# Nanobody design against an iron-sulfur cluster assembly accessory protein

The starting design is a 118-residue nanobody (VHH) that lies against the β-strands of its target, an iron-sulfur cluster assembly accessory protein from Cytophagales. Every structure and binding outcome here comes from prediction, not measurement.

Target sequence: MFENLHPVTISARAAEEIQKTMKTKNIPAGYGLRVGVKGGGCGGVSLLIGFDKPKNSDLIYTISDIPVLVDKKHTLYVMGKEVDYYEGEDANGFVFVEPINQIPKEPV

Starting design: QVQLVQSGGGLVQAGGSLRLSCAASVRIPSNGHTGWYRQAPGKQRELVADIDGLGFILYADSGKGRFTISRDNAKNTVYLQMNRLKPEDTAVYYCHADDWSDDGEEAWGQGTQVTVSS

Here is the predicted structure of the unmutated complex.
């Protein structure tokens, strides 16, 4: 059996917001959610998300009917991250979390 | 080539608020990412917040809960509203733009110092 490697996961809450955006915005057919990196150079990278067109160098897989795009060269930077959605009093938005820190469900 | 000109910043007491602005000089990338990064002394530059052309907003842990990114398309300007500031928010803040296309170019603002005194 061949293992399927999904470097990045999406929480149920984030998937709902992404799916809502896909239904309410004019996203071109064939686009997916890119999870990528920015910065780099001398020691720092930042994780970013956004809709983008697939590239030949992408790993492509589906989570909750969302096509996810990860450039193969970025795999080790994004491995084990989860896209979640934060809802606060002042602002709402997407965040990255690490599922290992969430092994105990509903931690204190 | 787009140029990003920042304004705002300065010295503020803990608990206070500041709003940073980042205006494009010629053409703002309508289909790209714009966002804010910061660099504290002795630390690596880190993402604070990003907004894409569809209005997807991403916050790093450093900006979550107290910071709000927004965009005014009429002024080609991106804002970072920073509330309940803490001394650990002291850093140089940089505006950034990137369109993720093969032909796209990234741009950085000149940087602005934010200093939060206790």
């Amino acid at each position: 059996m061949f293992e399927n490697l999904h470097p990045v996961t999406i929480s149920a809450r984030a998937a709902e917001e992404i799916q809502k955006t896909m239904k309410t915005k004019n996203i071109p057919a064939g686009y997916g959610l890119r999870v990528g990196v920015k910065g780099g150079g001398c020691g720092g990278v930042s994780l970013l998300i956004g809709f983008d067109k697939p590239k030949n160098s992408d790993l492509i897989y589906t989570i909750s009917d969302i096509p996810v795009l990860v450039d193969k060269k970025h795999t080790l930077y994004v491995m084990g991250k989860e896209v979640d959605y934060y809802e606060g009093e002042d602002a709402n938005g997407f965040v990255f979390v690490e599922p290992i820190n969430q092994i105990p469900k509903e931690p204190v | 080539q787009v140029q990003l000109v920042q304004s705002g910043g300065g010295l503020v007491q803990a608990g206070g608020s500041l709003r940073l602005s980042c205006a494009a000089s010629v053409r703002i990338p309508s289909n790209g990412h714009t966002g804010w990064y910061r660099q504290a002394p002795g630390k690596q530059r880190e993402l604070v917040a990003d907004i894409d052309g569809l209005g997807f907003i991403l916050y790093a842990d450093s900006g979550k809960g107290r910071f709000t990114i927004s965009r005014d398309n009429a002024k080609n300007t991106v804002y970072l509203q920073m509330n309940r500031l803490k001394p650990e928010d002291t850093a140089v803040y940089y505006c950034h733009a990137d369109d993720w296309s093969d032909d796209g170019e990234e741009a950085w603002g000149q940087g602005t110092q934010v200093t939060v005194s206790s």

Numbering runs sequentially along each chain, not by an antibody scheme. The binder's CDR2 forms the center of the interface. Its Ile57 and Tyr59 make backbone hydrogen bonds with target Phe94, while its Leu54, Phe56 and Leu58 cover a hydrophobic surface that includes target Ile27, Leu48, Ile49, Phe51 and Phe96. In CDR3, Trp100 rests on target Arg34, Leu48 and Ile49, and Asp98 forms a salt bridge with target Lys38. Framework Arg84 pairs with target Asp90.

## 1. I28L and L58T

With I28L and L58T, the candidate ranks higher than the start and becomes the working design. Binder Thr58 gives up leucine's contacts with target Phe94 and Val95, keeps Leu48 and Phe96, and hydrogen-bonds to the target's Ile49 backbone. A small hydroxyl side chain may suit this strand edge. Binder position 28 makes no steady contact, but the two effects are not separated.

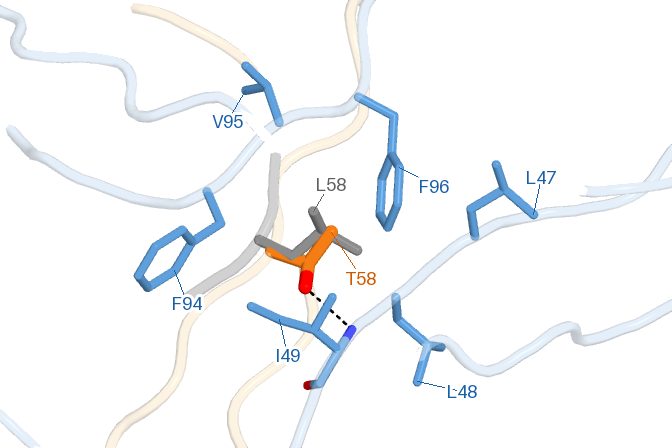
L58T, with the old side chain gray, the new one orange, and target residues including Leu48, Ile49 and Phe96 blue. Only one of the repeated predictions is pictured each time, with dashes for its possible hydrogen bonds; the discussion ignores those that don't recur across predictions.

## 2. L54P and T58I

L54P with T58I reduces predicted binding. Binder Pro54 keeps target Ile27 but no longer reaches Phe51, and binder Ile58 trades the hydrogen bond for nonpolar contact with target Ile49 and Phe94. Either loss could contribute.

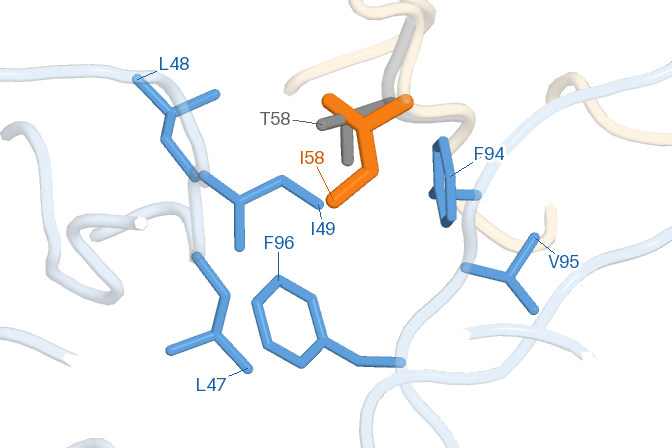
T58I beside target Leu48, Ile49, Phe94 and Phe96.

## 3. N31M and D52K

The candidate carrying N31M and D52K ranks far lower. Both original residues only graze the region around target Phe51. The variant cannot be placed reliably, so no new contacts explain the drop.

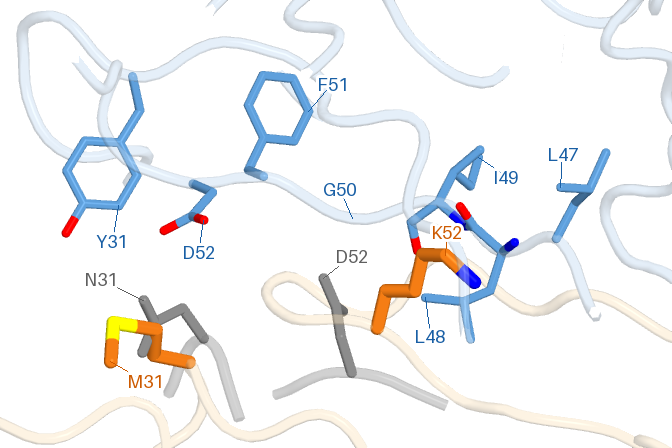
N31M and D52K, laid onto the earlier pose, near target Tyr31, Gly50, Phe51 and Asp52.

## 4. D50E and L54M

Swapping in D50E and L54M sharply reduces predicted binding. Beforehand, binder Asp50 just brushes target Leu48, and binder Leu54 sits on target Ile27 and Phe51. Longer, more flexible side chains may fit poorly, but the new pose is too uncertain to tell.

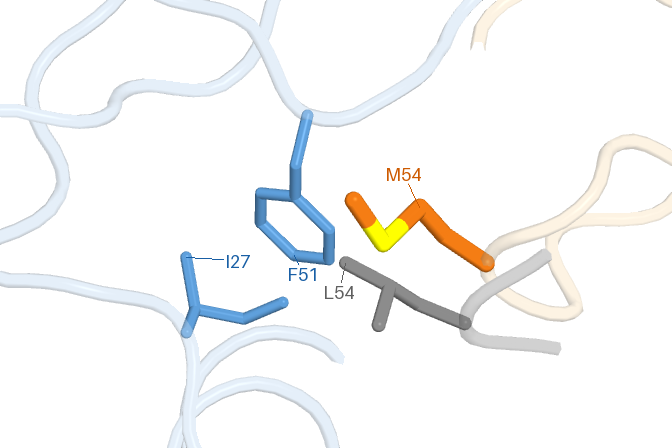
L54M beside target Ile27 and Phe51.

## 5. F56H

F56H alone ranks far lower, with no dependable pose. Binder Phe56 occupies a pocket lined by target Ile18, Thr21, Leu33, Ile49, Phe51 and Phe94. Burying histidine's polar ring in these mostly oily surroundings is probably costly.

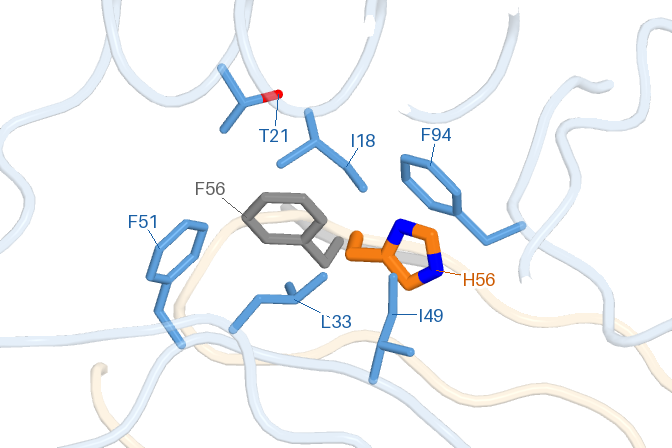
F56H, laid onto the earlier pose, among target Ile18, Leu33, Ile49, Phe51 and Phe94.

## 6. F56L

F56L improves predicted binding and joins the working design. Binder Leu56 no longer reaches target Ile18 or Leu33, but keeps the rest of the pocket and adds Gly50. Binder Asp52 now meets target Gly50 and hydrogen-bonds to the target's Phe51 backbone. A smaller side chain that remains hydrophobic may let CDR2 settle closer.

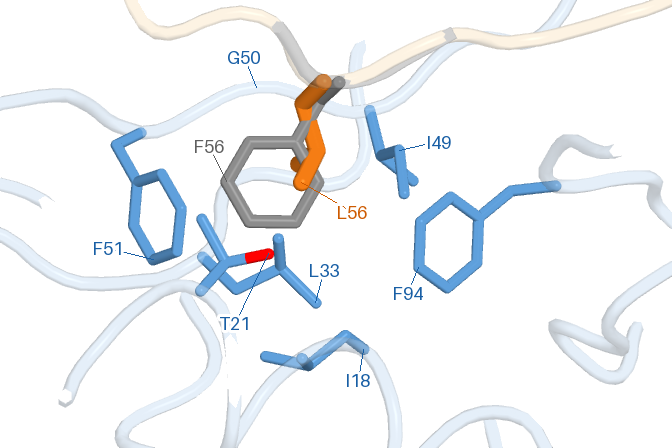
F56L among target Thr21, Ile49, Gly50, Phe51 and Phe94.

## 7. I57A

After I57A, the candidate ranks lower. The backbone bond to target Phe94 survives, while binder Tyr37, Thr58 and Tyr59 lose contact with target Lys38, Leu48 and Ala91, respectively. This suggests a shift in seating, which the swapped residue's own contacts do not explain.

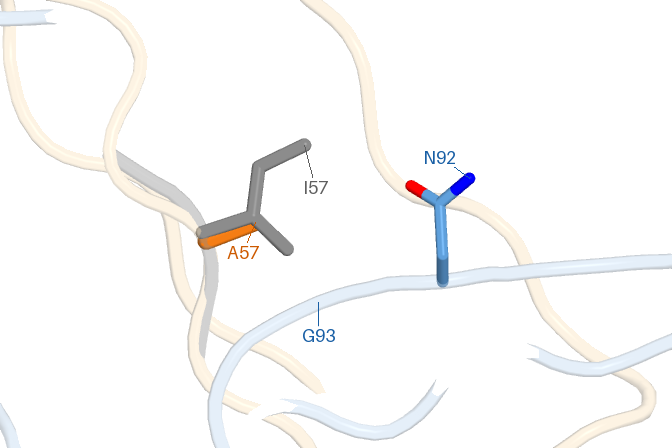
I57A near target Asn92 and Gly93.

## 8. N31D and T58I

N31D together with T58I greatly reduces predicted binding. In the working design, binder Asn31 hydrogen-bonds to target Asp52; an aspartate loses that contact, plausibly through charge repulsion. Binder Ile58 also lacks the bond to the target's Ile49 backbone, so the cost cannot be assigned to one swap.

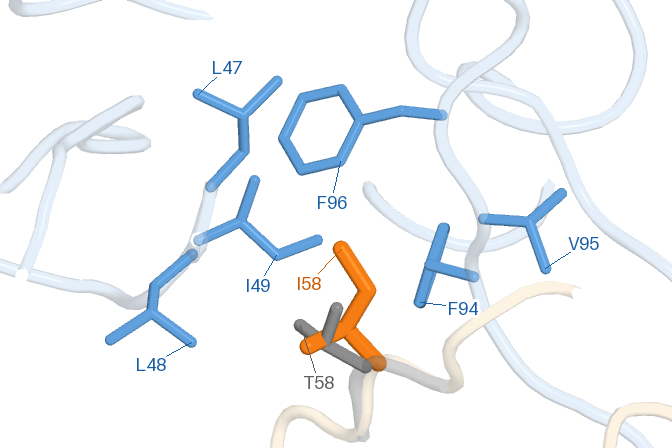
T58I against target Ile49, Phe94, Val95 and Phe96.

## 9. H33Y and T58P

The H33Y and T58P candidate ranks far lower, and its placement is unresolved. Binder His33 only skims the target around Leu48, whereas binder Thr58 lies between the residues paired with target Phe94. Proline has neither a hydroxyl nor a backbone NH and could distort that strand.

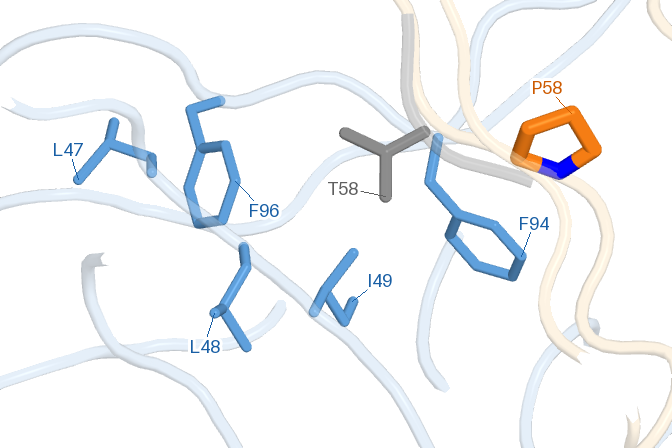
T58P near target Leu48, Ile49, Phe94 and Phe96.

## 10. G32W and L54F

Combining G32W and L54F improves predicted binding, and both are carried forward. Binder Phe54 keeps target Ile27 and Phe51 and extends to Pro28 and Tyr31, so its ring may cover this patch more fully. Binder Trp32 has no steady target contact, though an indirect role is possible. Elsewhere, binder Asp50 gains a salt bridge to target Lys38 and binder Asn83 a hydrogen bond to target Asp90, while binder Asn31 loses its bond to target Asp52.

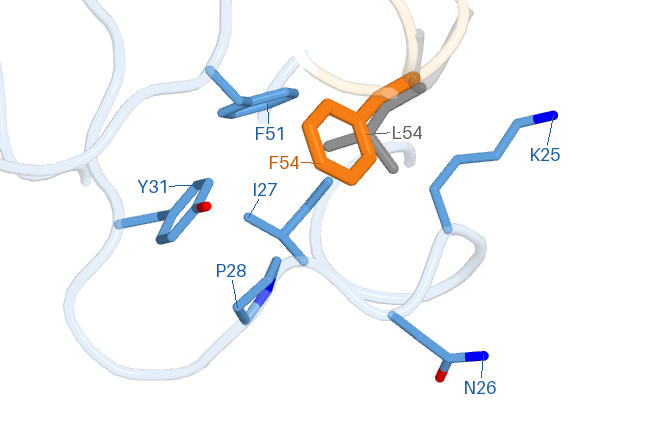
L54F beside target Ile27, Pro28, Tyr31 and Phe51.

## 11. L56I and D102S

L56I and D102S leave predicted binding essentially unchanged and are not kept. Binder Ile56 fills much the same pocket, exchanging target Gly50 for Thr21. Binder Ser102 loses the salt bridge to target Lys73, perhaps offset by new hydrogen bonds from binder Ser101 to target Asp52 and Lys55.

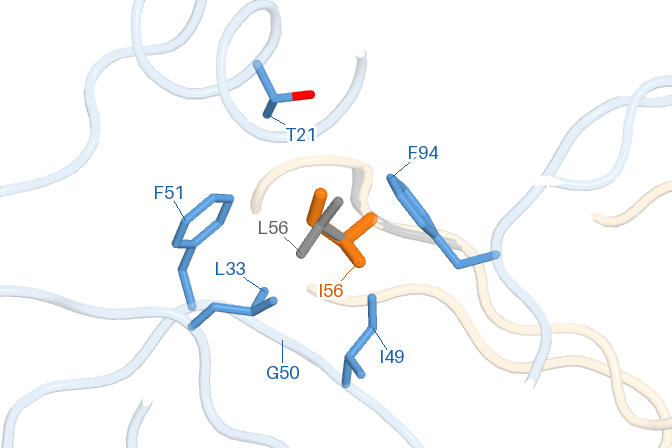
L56I among target Thr21, Ile49, Phe51 and Phe94.

## 12. H33Y and W100R

With H33Y and W100R, predicted binding is reduced. Binder Trp100 spreads across target Arg34, Gly36, Val37, Lys38, Leu48 and Ile49 and bonds to the Val37 backbone. Arginine instead engages target Asp52 and the Phe51 backbone, which probably fails to replace the broad indole surface. Binder Tyr33 adds contact with target Gly50.

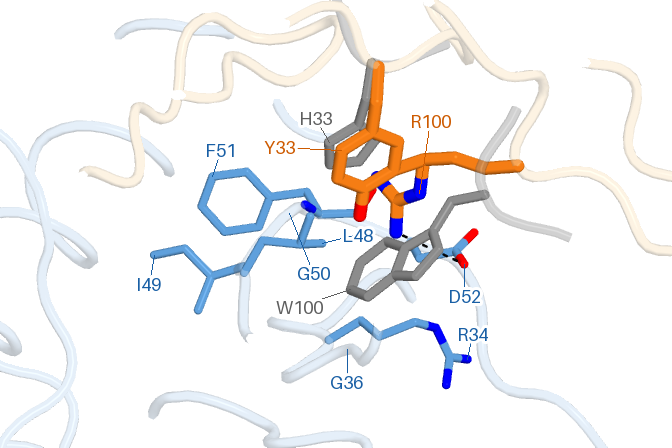
W100R and H33Y near target Arg34, Leu48, Gly50, Phe51 and Asp52.

## 13. I57G

I57G ranks about level with the working design, which stays as it is. The backbone bond to target Phe94 persists. Binder Gly65 gains backbone bonds to target Asp90 and Ala91 as binder Thr68 lets go of them. That exchange may be why glycine is tolerated where alanine, in an earlier working design, is not.

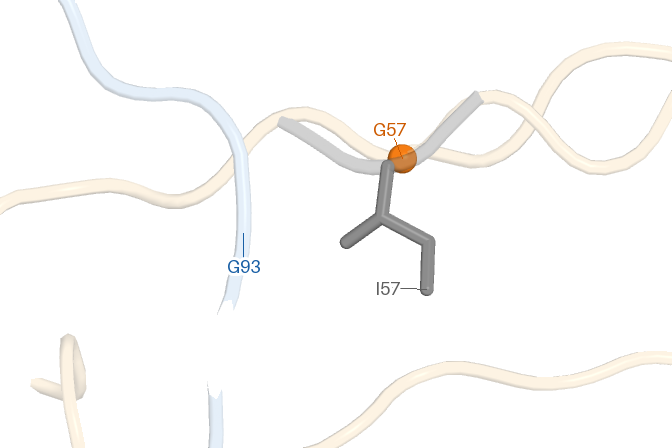
I57G next to target Gly93.

## 14. D52I and T58W

D52I plus T58W ranks far lower. Binder Ile52 loses the hydrogen bond to the target's Phe51 backbone. Binder Trp58 touches more of the target and bonds to its Leu47 backbone instead of Ile49, but the bridge from binder Asp50 to target Lys38 disappears. The bulky ring may displace neighboring interactions.

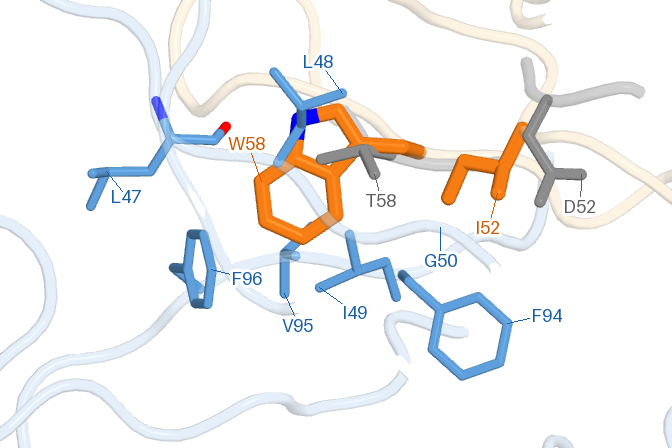
T58W and D52I against target Leu47, Ile49, Gly50, Phe94 and Phe96.

## 15. D50W and D98Y

Making D50W and D98Y reduces predicted binding. Both binder aspartates form salt bridges with target Lys38, and their aromatic replacements offer only packing. Binder Glu106 picks up the lysine, apparently without making up the difference.

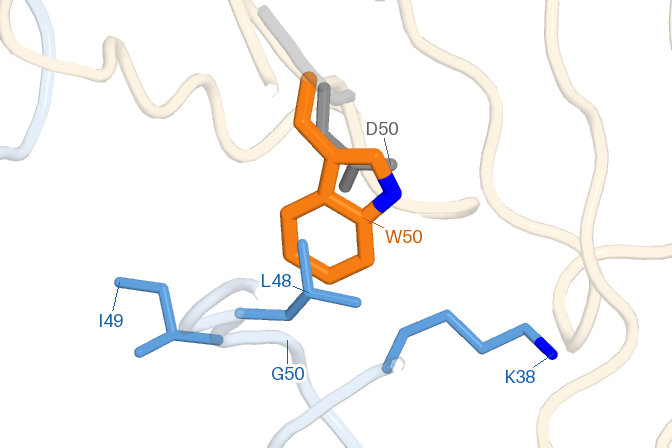
D50W near target Lys38, Leu48 and Ile49.

## 16. F54I and T58I

The candidate with F54I and T58I ranks lower. Binder Ile54 touches target Lys25 and Phe51 but leaves Ile27, Pro28 and Tyr31, consistent with a ring suiting that patch better. Binder Ile58 again loses its hydrogen bond, which may add to the cost.

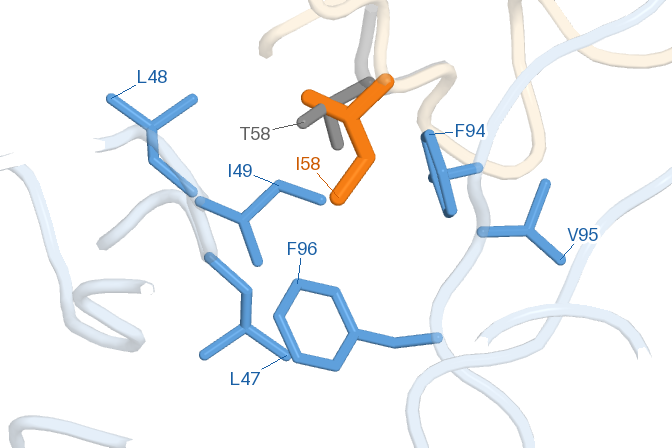
T58I beside target Ile49, Phe94 and Phe96.

## 17. I57G and E105D

Pairing I57G with E105D makes little difference to predicted binding, and neither is adopted. Contacts around target Asp90 and Ala91 rearrange as with I57G alone. Neither acid at binder position 105 steadily touches the target.

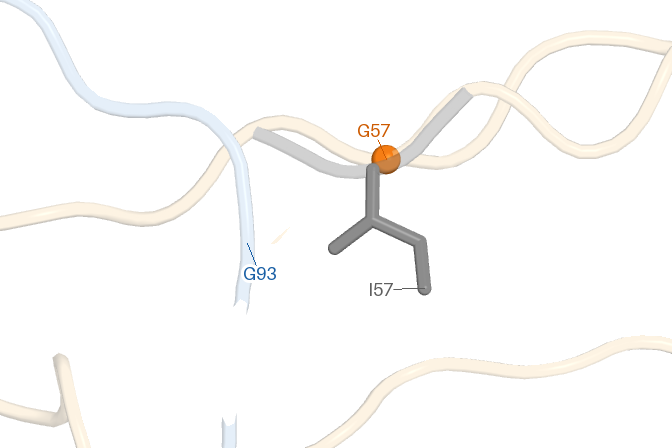
I57G alongside target Gly93.

## 18. T58I and E106G

T58I with E106G ranks about the same, so the working design stands. Binder Ile58 loses the hydrogen bond but lies against target Ile49, Phe94, Val95 and Phe96; binder position 106 has no steady contact either way. Unless E106G compensates, T58I costs little here, suggesting that its partner swaps matter in the earlier declines.

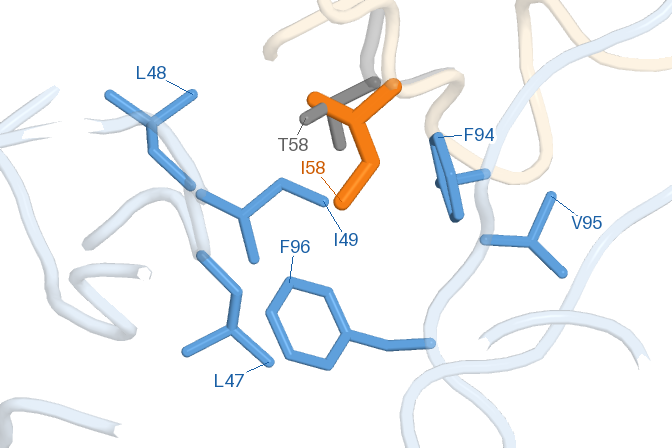
T58I among target Ile49, Phe94, Val95 and Phe96.

## 19. D52N and Y59F

With D52N and Y59F, the candidate ranks lower. Binder Phe59 keeps all of tyrosine's contacts, while binder Asn52 only grazes target Gly50 and Phe51 and loses the backbone bond. Binder Phe54 also slips off target Tyr31, and binder Thr58 loses its bond to target Ile49. The contacts point toward D52N, though it is not tested alone.

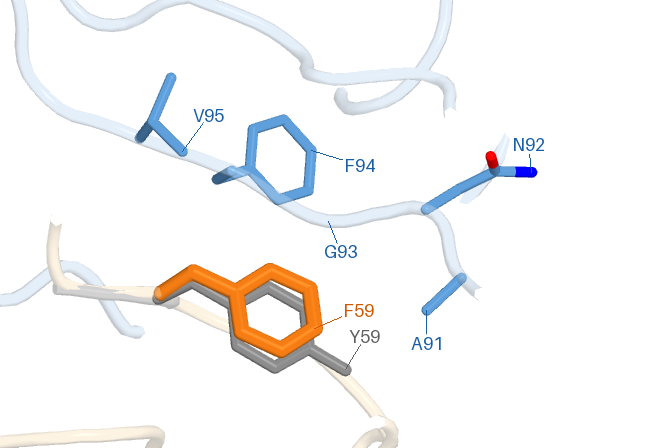
Y59F near target Ala91, Gly93 and Phe94.

## The final design

The best design is candidate 10, which carries I28L, G32W, L54F, F56L and L58T. It ranks far higher than the start, and its interface is predicted with confidence.

Final sequence: QVQLVQSGGGLVQAGGSLRLSCAASVRLPSNWHTGWYRQAPGKQRELVADIDGFGLITYADSGKGRFTISRDNAKNTVYLQMNRLKPEDTAVYYCHADDWSDDGEEAWGQGTQVTVSS

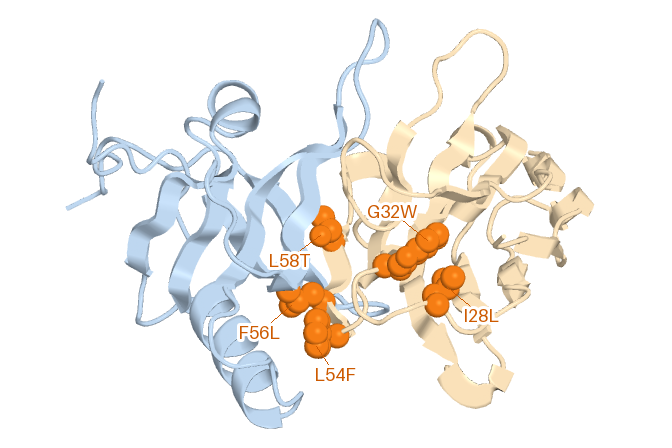
The whole final complex, with the target pale blue, the binder pale orange and side chains that differ from the start as orange spheres.

## What this target wants from a binder

The predictions favor a CDR2 strand paired with target Phe94 through the backbones of binder positions 57 and 59. Binder position 56 does best with a medium aliphatic side chain, leucine or probably isoleucine, against target Ile49, Phe51 and Phe94. F56L is the only improvement traced to a single swap.

Paired swaps suggest an aromatic ring at binder position 54, covering target Ile27, Pro28, Tyr31 and Phe51. They also suggest a compact residue at binder position 58, where threonine bonds to the target's Ile49 backbone, although isoleucine can be tolerated.

Around this core, the favored designs keep binder Asp52 at the target's Phe51 backbone, binder Asp50 and Asp98 beside target Lys38, and binder Trp100 across the neighboring strands.

The predictions argue against histidine at binder position 56 and alanine at 57. Less directly, they disfavor proline or tryptophan at 58, arginine at 100, and replacing the aspartates at 50, 52 and 98.